Substitutions in a minibinder against a bacterial DUF2442 domain-containing protein

The starting design was a 73-residue minibinder that lay against a bacterial DUF2442 domain-containing protein, using a strand, a helix and its N-terminal loop. All structures and outcomes described here came from computation, not from experiment.

Target sequence: MNTAFDNISIIEVSFPKDKIEVTLSDGRSVAVPLSWFPKLSQAPDKELHLFEISPKGYGIHWPKLDEDISIKSFI

Starting design: QNPPRGEYQVRQGIEQDENGKYILRITVTPPEYSPEYERELRETGRRTLRRYAPDAKSEEQLELRVDIRVLNQ

Backbone model:
Amino acid sequence: MNTAFDNISIIEVSFPKDKIEVTLSDGRSVAVPLSWFPKLSQAPDKELHLFEISPKGYGIHWPKLDEDISIKSFI
Amino acid sequence: QNPPRGEYQVRQGIEQDENGKYILRITVTPPEYSPEYERELRETGRRTLRRYAPDAKSEEQLELRVDIRVLNQ
């Protein structure tokens, strides 16, 4: 059975106040509290904002923080 | 020494134009300009583009746009 998670990619990332927001390839925008991710919530803004969207948009990687978030955190 | 959380905004978005070209836009609003920070943003952006579009055949299939807007406005 096809599920809602198939072929969905992260295409945009931003940091509204106290949140992390992603735009997905199916058109949805999802924002969750940054406090759900303690390492991100505690990071200096400069390190928080230096991130890489992973291959095929399945996650986000922060090289300076050695942290990863899966797209599943937003779905 | 870090600016308060919430005054320092960033947006990074990837799109593909009608010719299949990948464009990564990074917009950031730092409290002051830093050449080292700009260099890090551009390096991160190039790595994102190469990893997101591993099948790109040439640099003309990838475009990085960095927009740095200092908060003193």

The binder's first strand paired with a target strand through backbone hydrogen bonds, Q12 to target V13 and I14 to target I11. Along it, V10 rested on target H49, and R11 formed a salt bridge with target E12. The binder's first helix, from Y37 to Y52, covered target L50, F51 and I53, with salt bridges from E40 to target K64 and from R47 and R51 to target E52. In the binder's loop, R5 and Y8 met target D45. Each trial was compared with the parent sequence, the best design up to that point.

1. G13A/E40R ranked far lower than the starting design and gave no reliable pose. G13 had only grazed target I11 and E12, while E40 had lain against target L50 and paired with target K64. Arginine would face that lysine with a like charge, and alanine might crowd the paired strands, but either could have caused the loss.

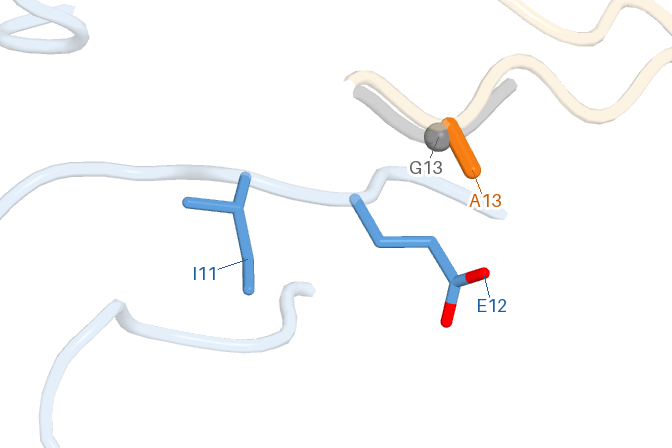
G13A near target I11 and E12, with the variant laid onto the earlier pose; in the close-ups, old side chains are gray, new ones orange and target residues blue. The close-ups each come from a single predicted structure, whose polar contacts are dashed; the description keeps to bonds found in a majority of the models.

2. Q9E/V10M ranked higher and became the parent sequence. Valine at strand position 10 had reached only target H49, whereas the longer, flexible methionine also lay against target F15 and F51. Binder Y37 gained a hydrogen bond to target H49. Since E9 merely brushed that histidine, better coverage of the aromatic patch was the likelier explanation.

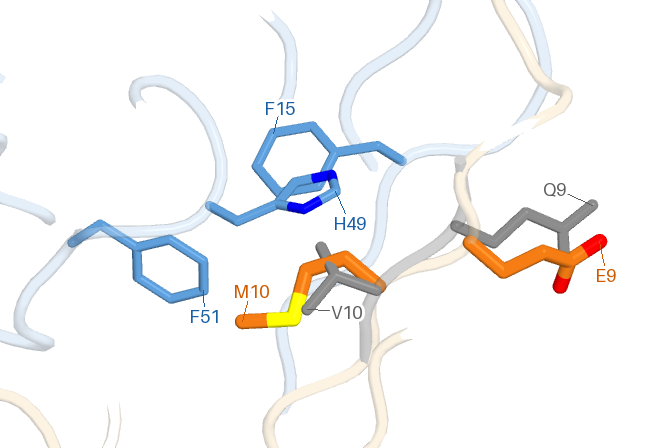
V10M and Q9E with target F15, H49 and F51.

3. P4S/Q12M/L71K scored above its parent, and all three substitutions were carried forward. M12 kept the backbone pairing with target V13 and the contact with target F51, and added target I53. A nonpolar side chain plausibly suited these hydrophobic neighbours better than an amide. Loop positions 4 and 71 had no persistent target contact before or after.

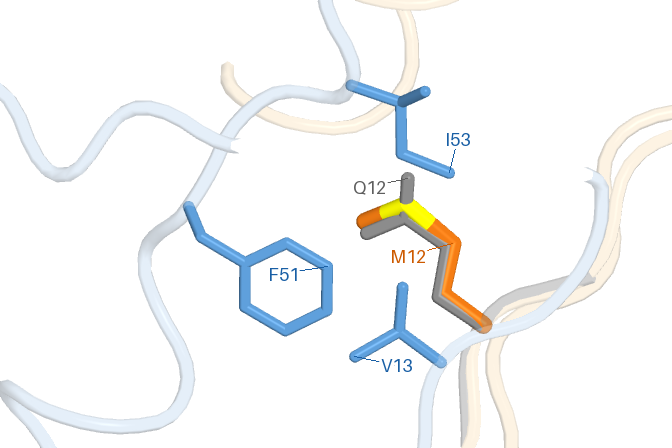
Q12M with target V13, F51 and I53.

4. With E9M/M10D/E40N, predicted affinity was much lower, and no dependable pose emerged. E9 had no lasting contact to lose. Aspartate, however, put a short, charged group where M10 had covered target F15, H49 and F51, and neutral asparagine could not replace the salt bridge from E40 to target K64. Both changes may have contributed.

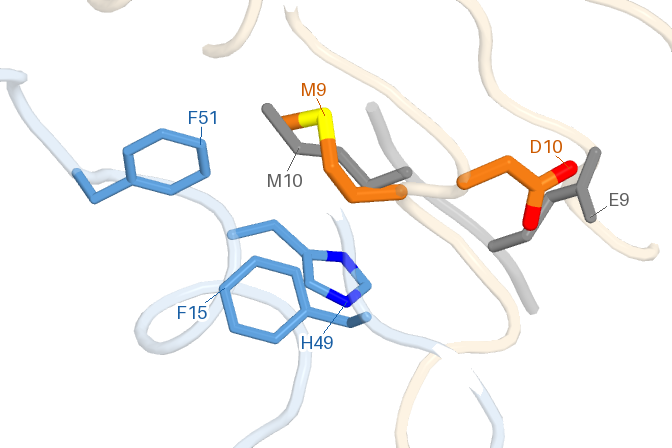
M10D and E9M with target F15, H49 and F51.

5. R5K/T48V scored below the parent sequence. Binder R5 had no stable contact in this parent, nor did its replacement. On the helix, T48 had touched target I53 and hydrogen-bonded to its backbone. Valine, similar in shape but lacking the hydroxyl, met target E52 instead. Binder T44 also lost target L50 and F51, and binder R51 lost target P55, suggesting that the threonine had helped seat the helix.

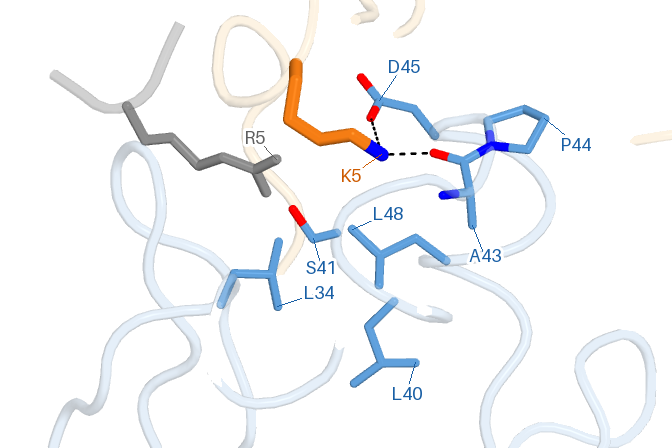
R5K with target L34, S41, A43, D45 and their neighbours, the old binder laid onto the new pose.

6. M10L/Y37F ranked lower. Leucine kept target H49 and F51 but fell short of target F15. Phenylalanine lay against target K46 and L50, yet without the tyrosine hydroxyl it could not hydrogen-bond to target H49. Binder T44 traded target F51 for E52, and binder R5 picked up target L48. Small losses at both substituted positions probably outweighed the new contacts.

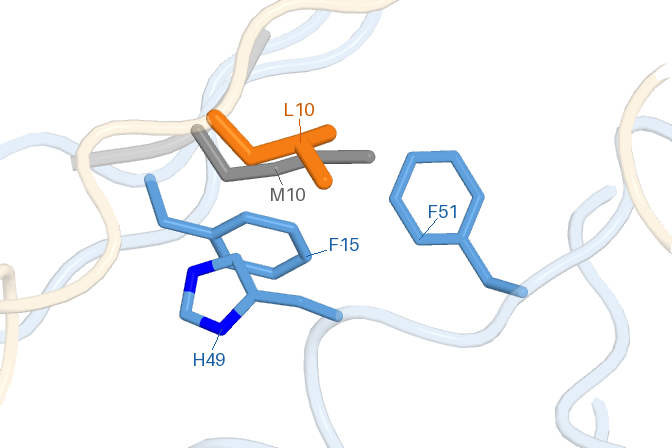
M10L with target F15, H49 and F51.

7. Predicted affinity was lower for R5K/R11I. Isoleucine still touched target E12 and S14 but gave up arginine's salt bridge, placing a nonpolar group on a polar surface, which may have been the cost. K5 gained hydrogen bonds to target D18 and A43, contact with target L34 and S41, and a salt bridge with target D45. Extra loop contacts therefore did not guarantee a better design.

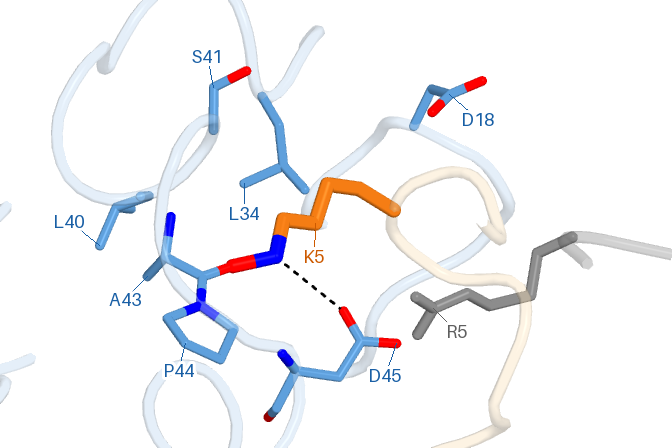
R5K with target D18, L34, S41, A43, D45 and their neighbours, the old binder laid onto the new pose.

8. R5Q/Y37V scored far below the parent sequence. Q5 picked up a contact with target K17. At position 37, the small valine lost both the contact with target K46 and the hydrogen bond to target H49, with nothing in their place. Removal of the tyrosine's long reach seemed the more probable cause.

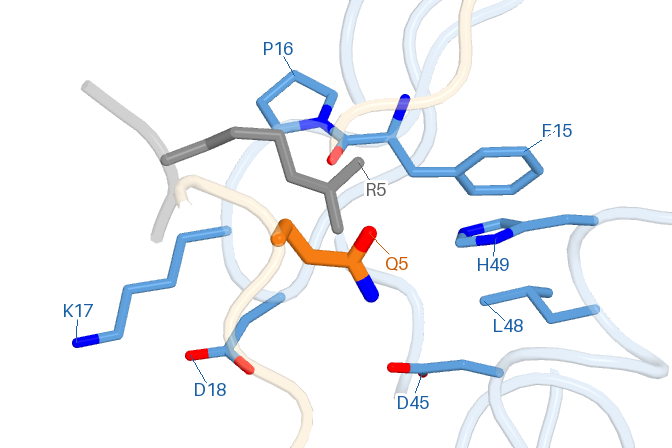
R5Q with target F15, K17, D18, D45 and their neighbours, the old binder laid onto the new pose.

9. R5K/Y37R/T44I ranked lower. K5 had no persistent contact. R37 stayed against target K46 and bonded to its backbone, but the bond to target H49 was gone. I44 retained only target L50, where threonine had also touched target F51, and binder T48 lost its hydrogen bond to target I53. The larger side chains may have shifted the helix.

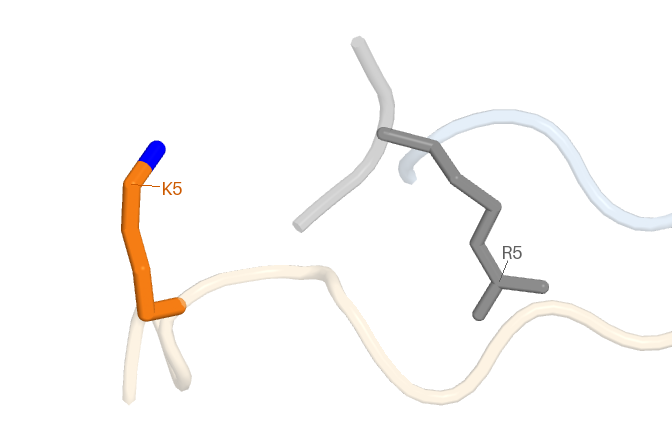
R5K, with the old binder laid onto the new pose and no target residue close enough to be drawn.

10. For G13E/Y37W, predicted affinity was far lower. Glutamate at strand position 13 pressed against target E12, bringing two negative charges together. Tryptophan covered target K46 and L50 and bonded to the K46 backbone, but not to target H49, while binder T44 lost target F51. Charge repulsion plausibly compounded the loss of the tyrosine.

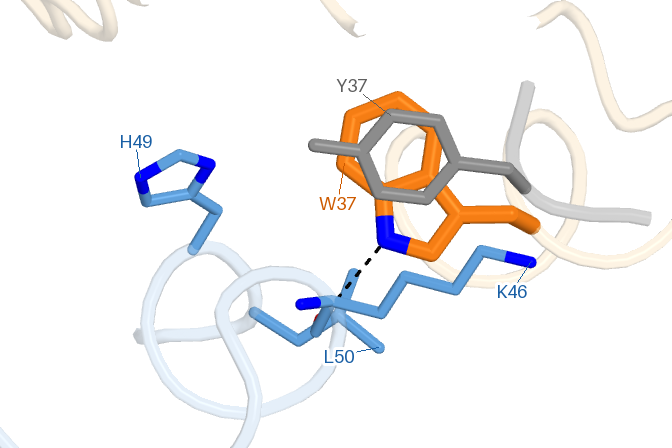
Y37W with target K46, H49 and L50.

11. R11E/M12S ranked much lower. E11 still touched target S14, but a like charge near target E12 replaced the salt bridge. S12 preserved the backbone pairing and the contact with target F51, yet no longer reached target I53. Binder N2 gained a hydrogen bond to the backbone of target A43, apparently too little to offset repulsion and poorer hydrophobic coverage.

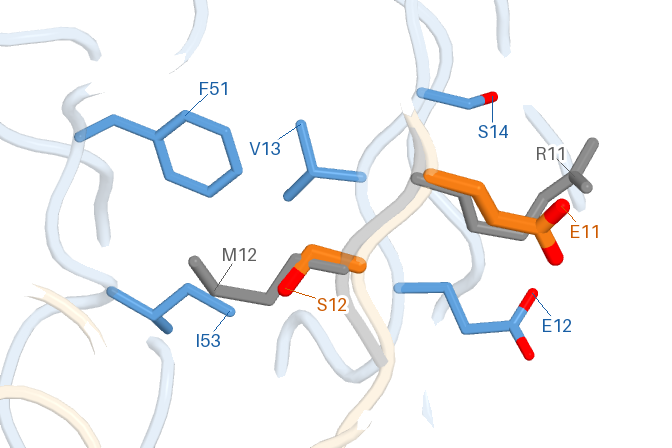
M12S and R11E with target E12, V13, S14, F51 and I53.

12. Y37D/E40H scored far below its parent. D37 formed a salt bridge with target K46 but lost the tyrosine's packing and its bond to target H49. H40 stayed on target L50 without pairing with target K64, and binder T48 lost its bond to target I53. A new ion pair seemed a poor substitute for these interactions.

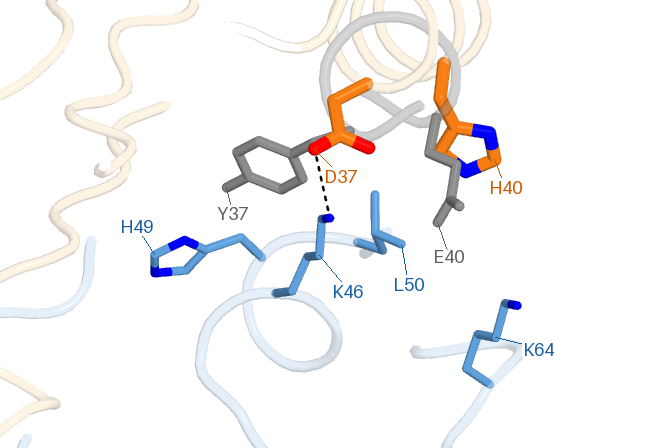
Y37D and E40H with target K46, H49, L50 and K64.

13. R11K/V28A ranked higher and became the new parent sequence. K11 kept the positive charge and the contacts with target E12 and S14, though not the salt bridge. On the second strand, V28 had skimmed target H49, and alanine made no lasting contact. Hydrogen bonds appeared from binder N2, E7 and T44 to target A43, D45 and F51, respectively, while M10 lost target F15 and T44 stopped packing against target F51. The binder may have settled differently, but the substituted residues' own contacts did not explain the gain.

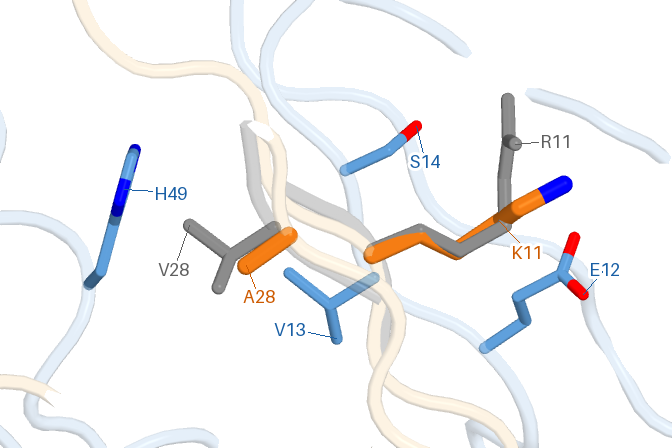
R11K and V28A with target E12, V13, S14 and H49.

14. N2T/K11M/L41Q ranked far lower, and its pose was unreliable. N2 had bonded to the backbone of target A43, and methionine removed the positive charge beside target E12. L41 had only grazed target H49 and L50, although a polar replacement could have disturbed the binder's own packing. The three effects could not be separated.

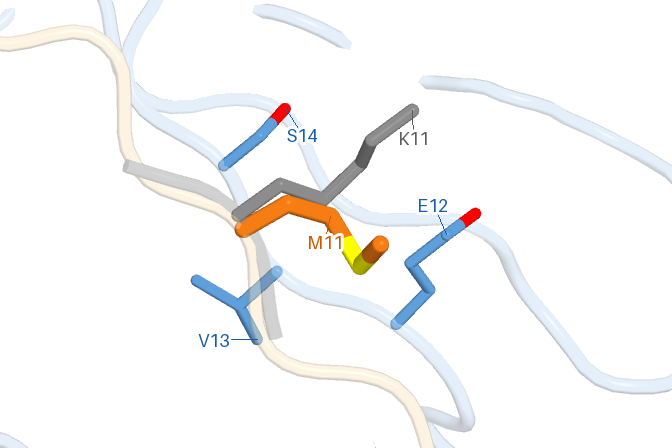
K11M with target E12, V13 and S14.

15. Predicted affinity was much lower with R5K/M12F/Y52E, which could not be placed on the target with confidence. In this parent, R5 bonded to the backbone of target S41 and A43 and paired with target D45. Y52 had bonded to the backbone of target I10 and covered target I53, K56 and G57, a role glutamate was unlikely to fill. Rigid phenylalanine may also have fitted poorly where M12 met target F51 and I53.

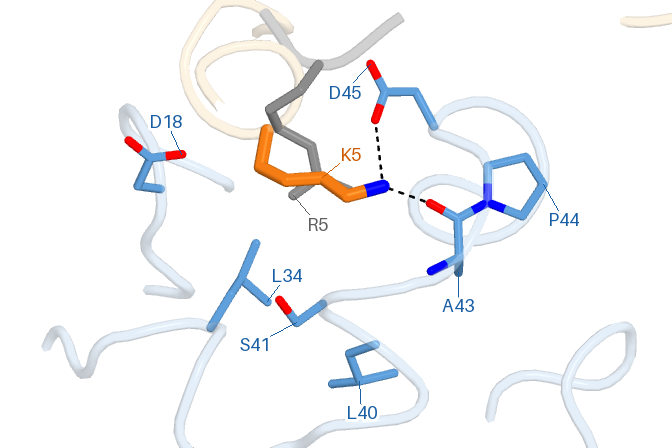
R5K with target D18, L34, S41, A43, D45 and their neighbours.

16. M10Q/K11G/L41M scored far below the parent sequence and yielded no trustworthy pose. Glutamine put a polar amide where M10 had met target H49 and F51. Glycine removed the side chain lying on target E12 and S14, and may have loosened the strand. The part played by position 41, previously at the fringe of the interface, was unclear.

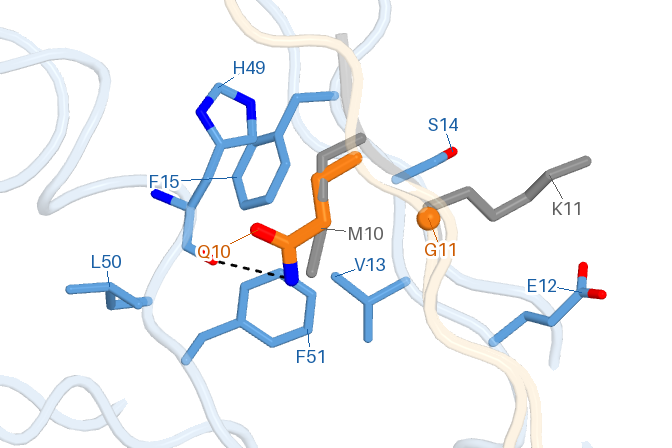
M10Q and K11G with target E12, S14, F15, H49, F51 and their neighbours.

17. N2K/Y8R/M10F ranked about level with the parent sequence and was not retained. F10 added target F15 to the contacts with target H49 and F51. In the loop, K2 lost the bond to target A43, R8 lost the tyrosine's contacts with target D45, K46 and H49, and binder G6 and E7 released target D45. Aromatic packing may have balanced these losses, or the loop may have contributed little.

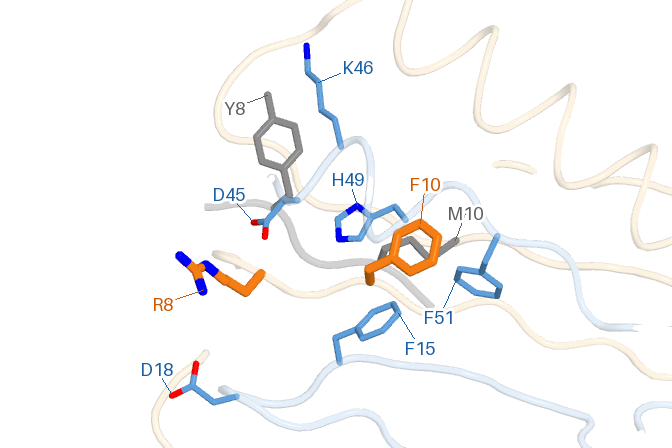
M10F and Y8R with target F15, D18, D45, K46, H49 and F51.

The best design overall came from trial 13 and carried P4S/Q9E/V10M/R11K/Q12M/V28A/L71K. It ranked far higher than the starting design, and its interface was predicted with confidence.

Final design: QNPSRGEYEMKMGIEQDENGKYILRITATPPEYSPEYERELRETGRRTLRRYAPDAKSEEQLELRVDIRVKNQ

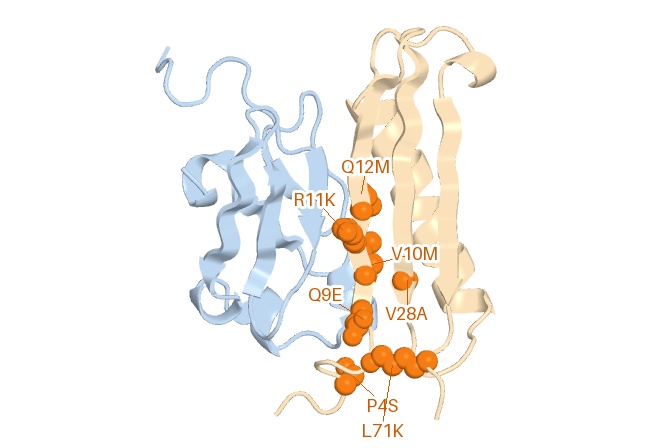
The final complex, with the target pale blue, the binder pale orange and side chains that differ from the start shown as orange spheres.

Because substitutions always came in groups, individual preferences remained inferences. The predictions favored a binder strand paired through positions 12 and 14 with target V13 and I11. They favored long nonpolar side chains on that strand: methionine, or possibly phenylalanine, at 10 for target H49 and F51, and methionine at 12 for target F51 and I53. Beside target E12, they favored lysine or arginine at 11 and glycine at 13.

On the binder's helix, the predictions favored side chains that combined packing with a polar bond: Y37 for target K46 and H49, E40 for target L50 and K64, T44 and T48 for the target stretch from L50 to I53, and Y52 for target I10 and I53. Binder R47 and R51 paired with target E52 but were never varied. The loop's contacts around target D45 came and went, making them a weaker guide. The changes to avoid, by these predictions, were acidic residues next to target E12, polar or charged residues at 10, a small polar residue at 12, loss of the negative charge at 40, and replacement of Y37, which ranked lower in every combination tried.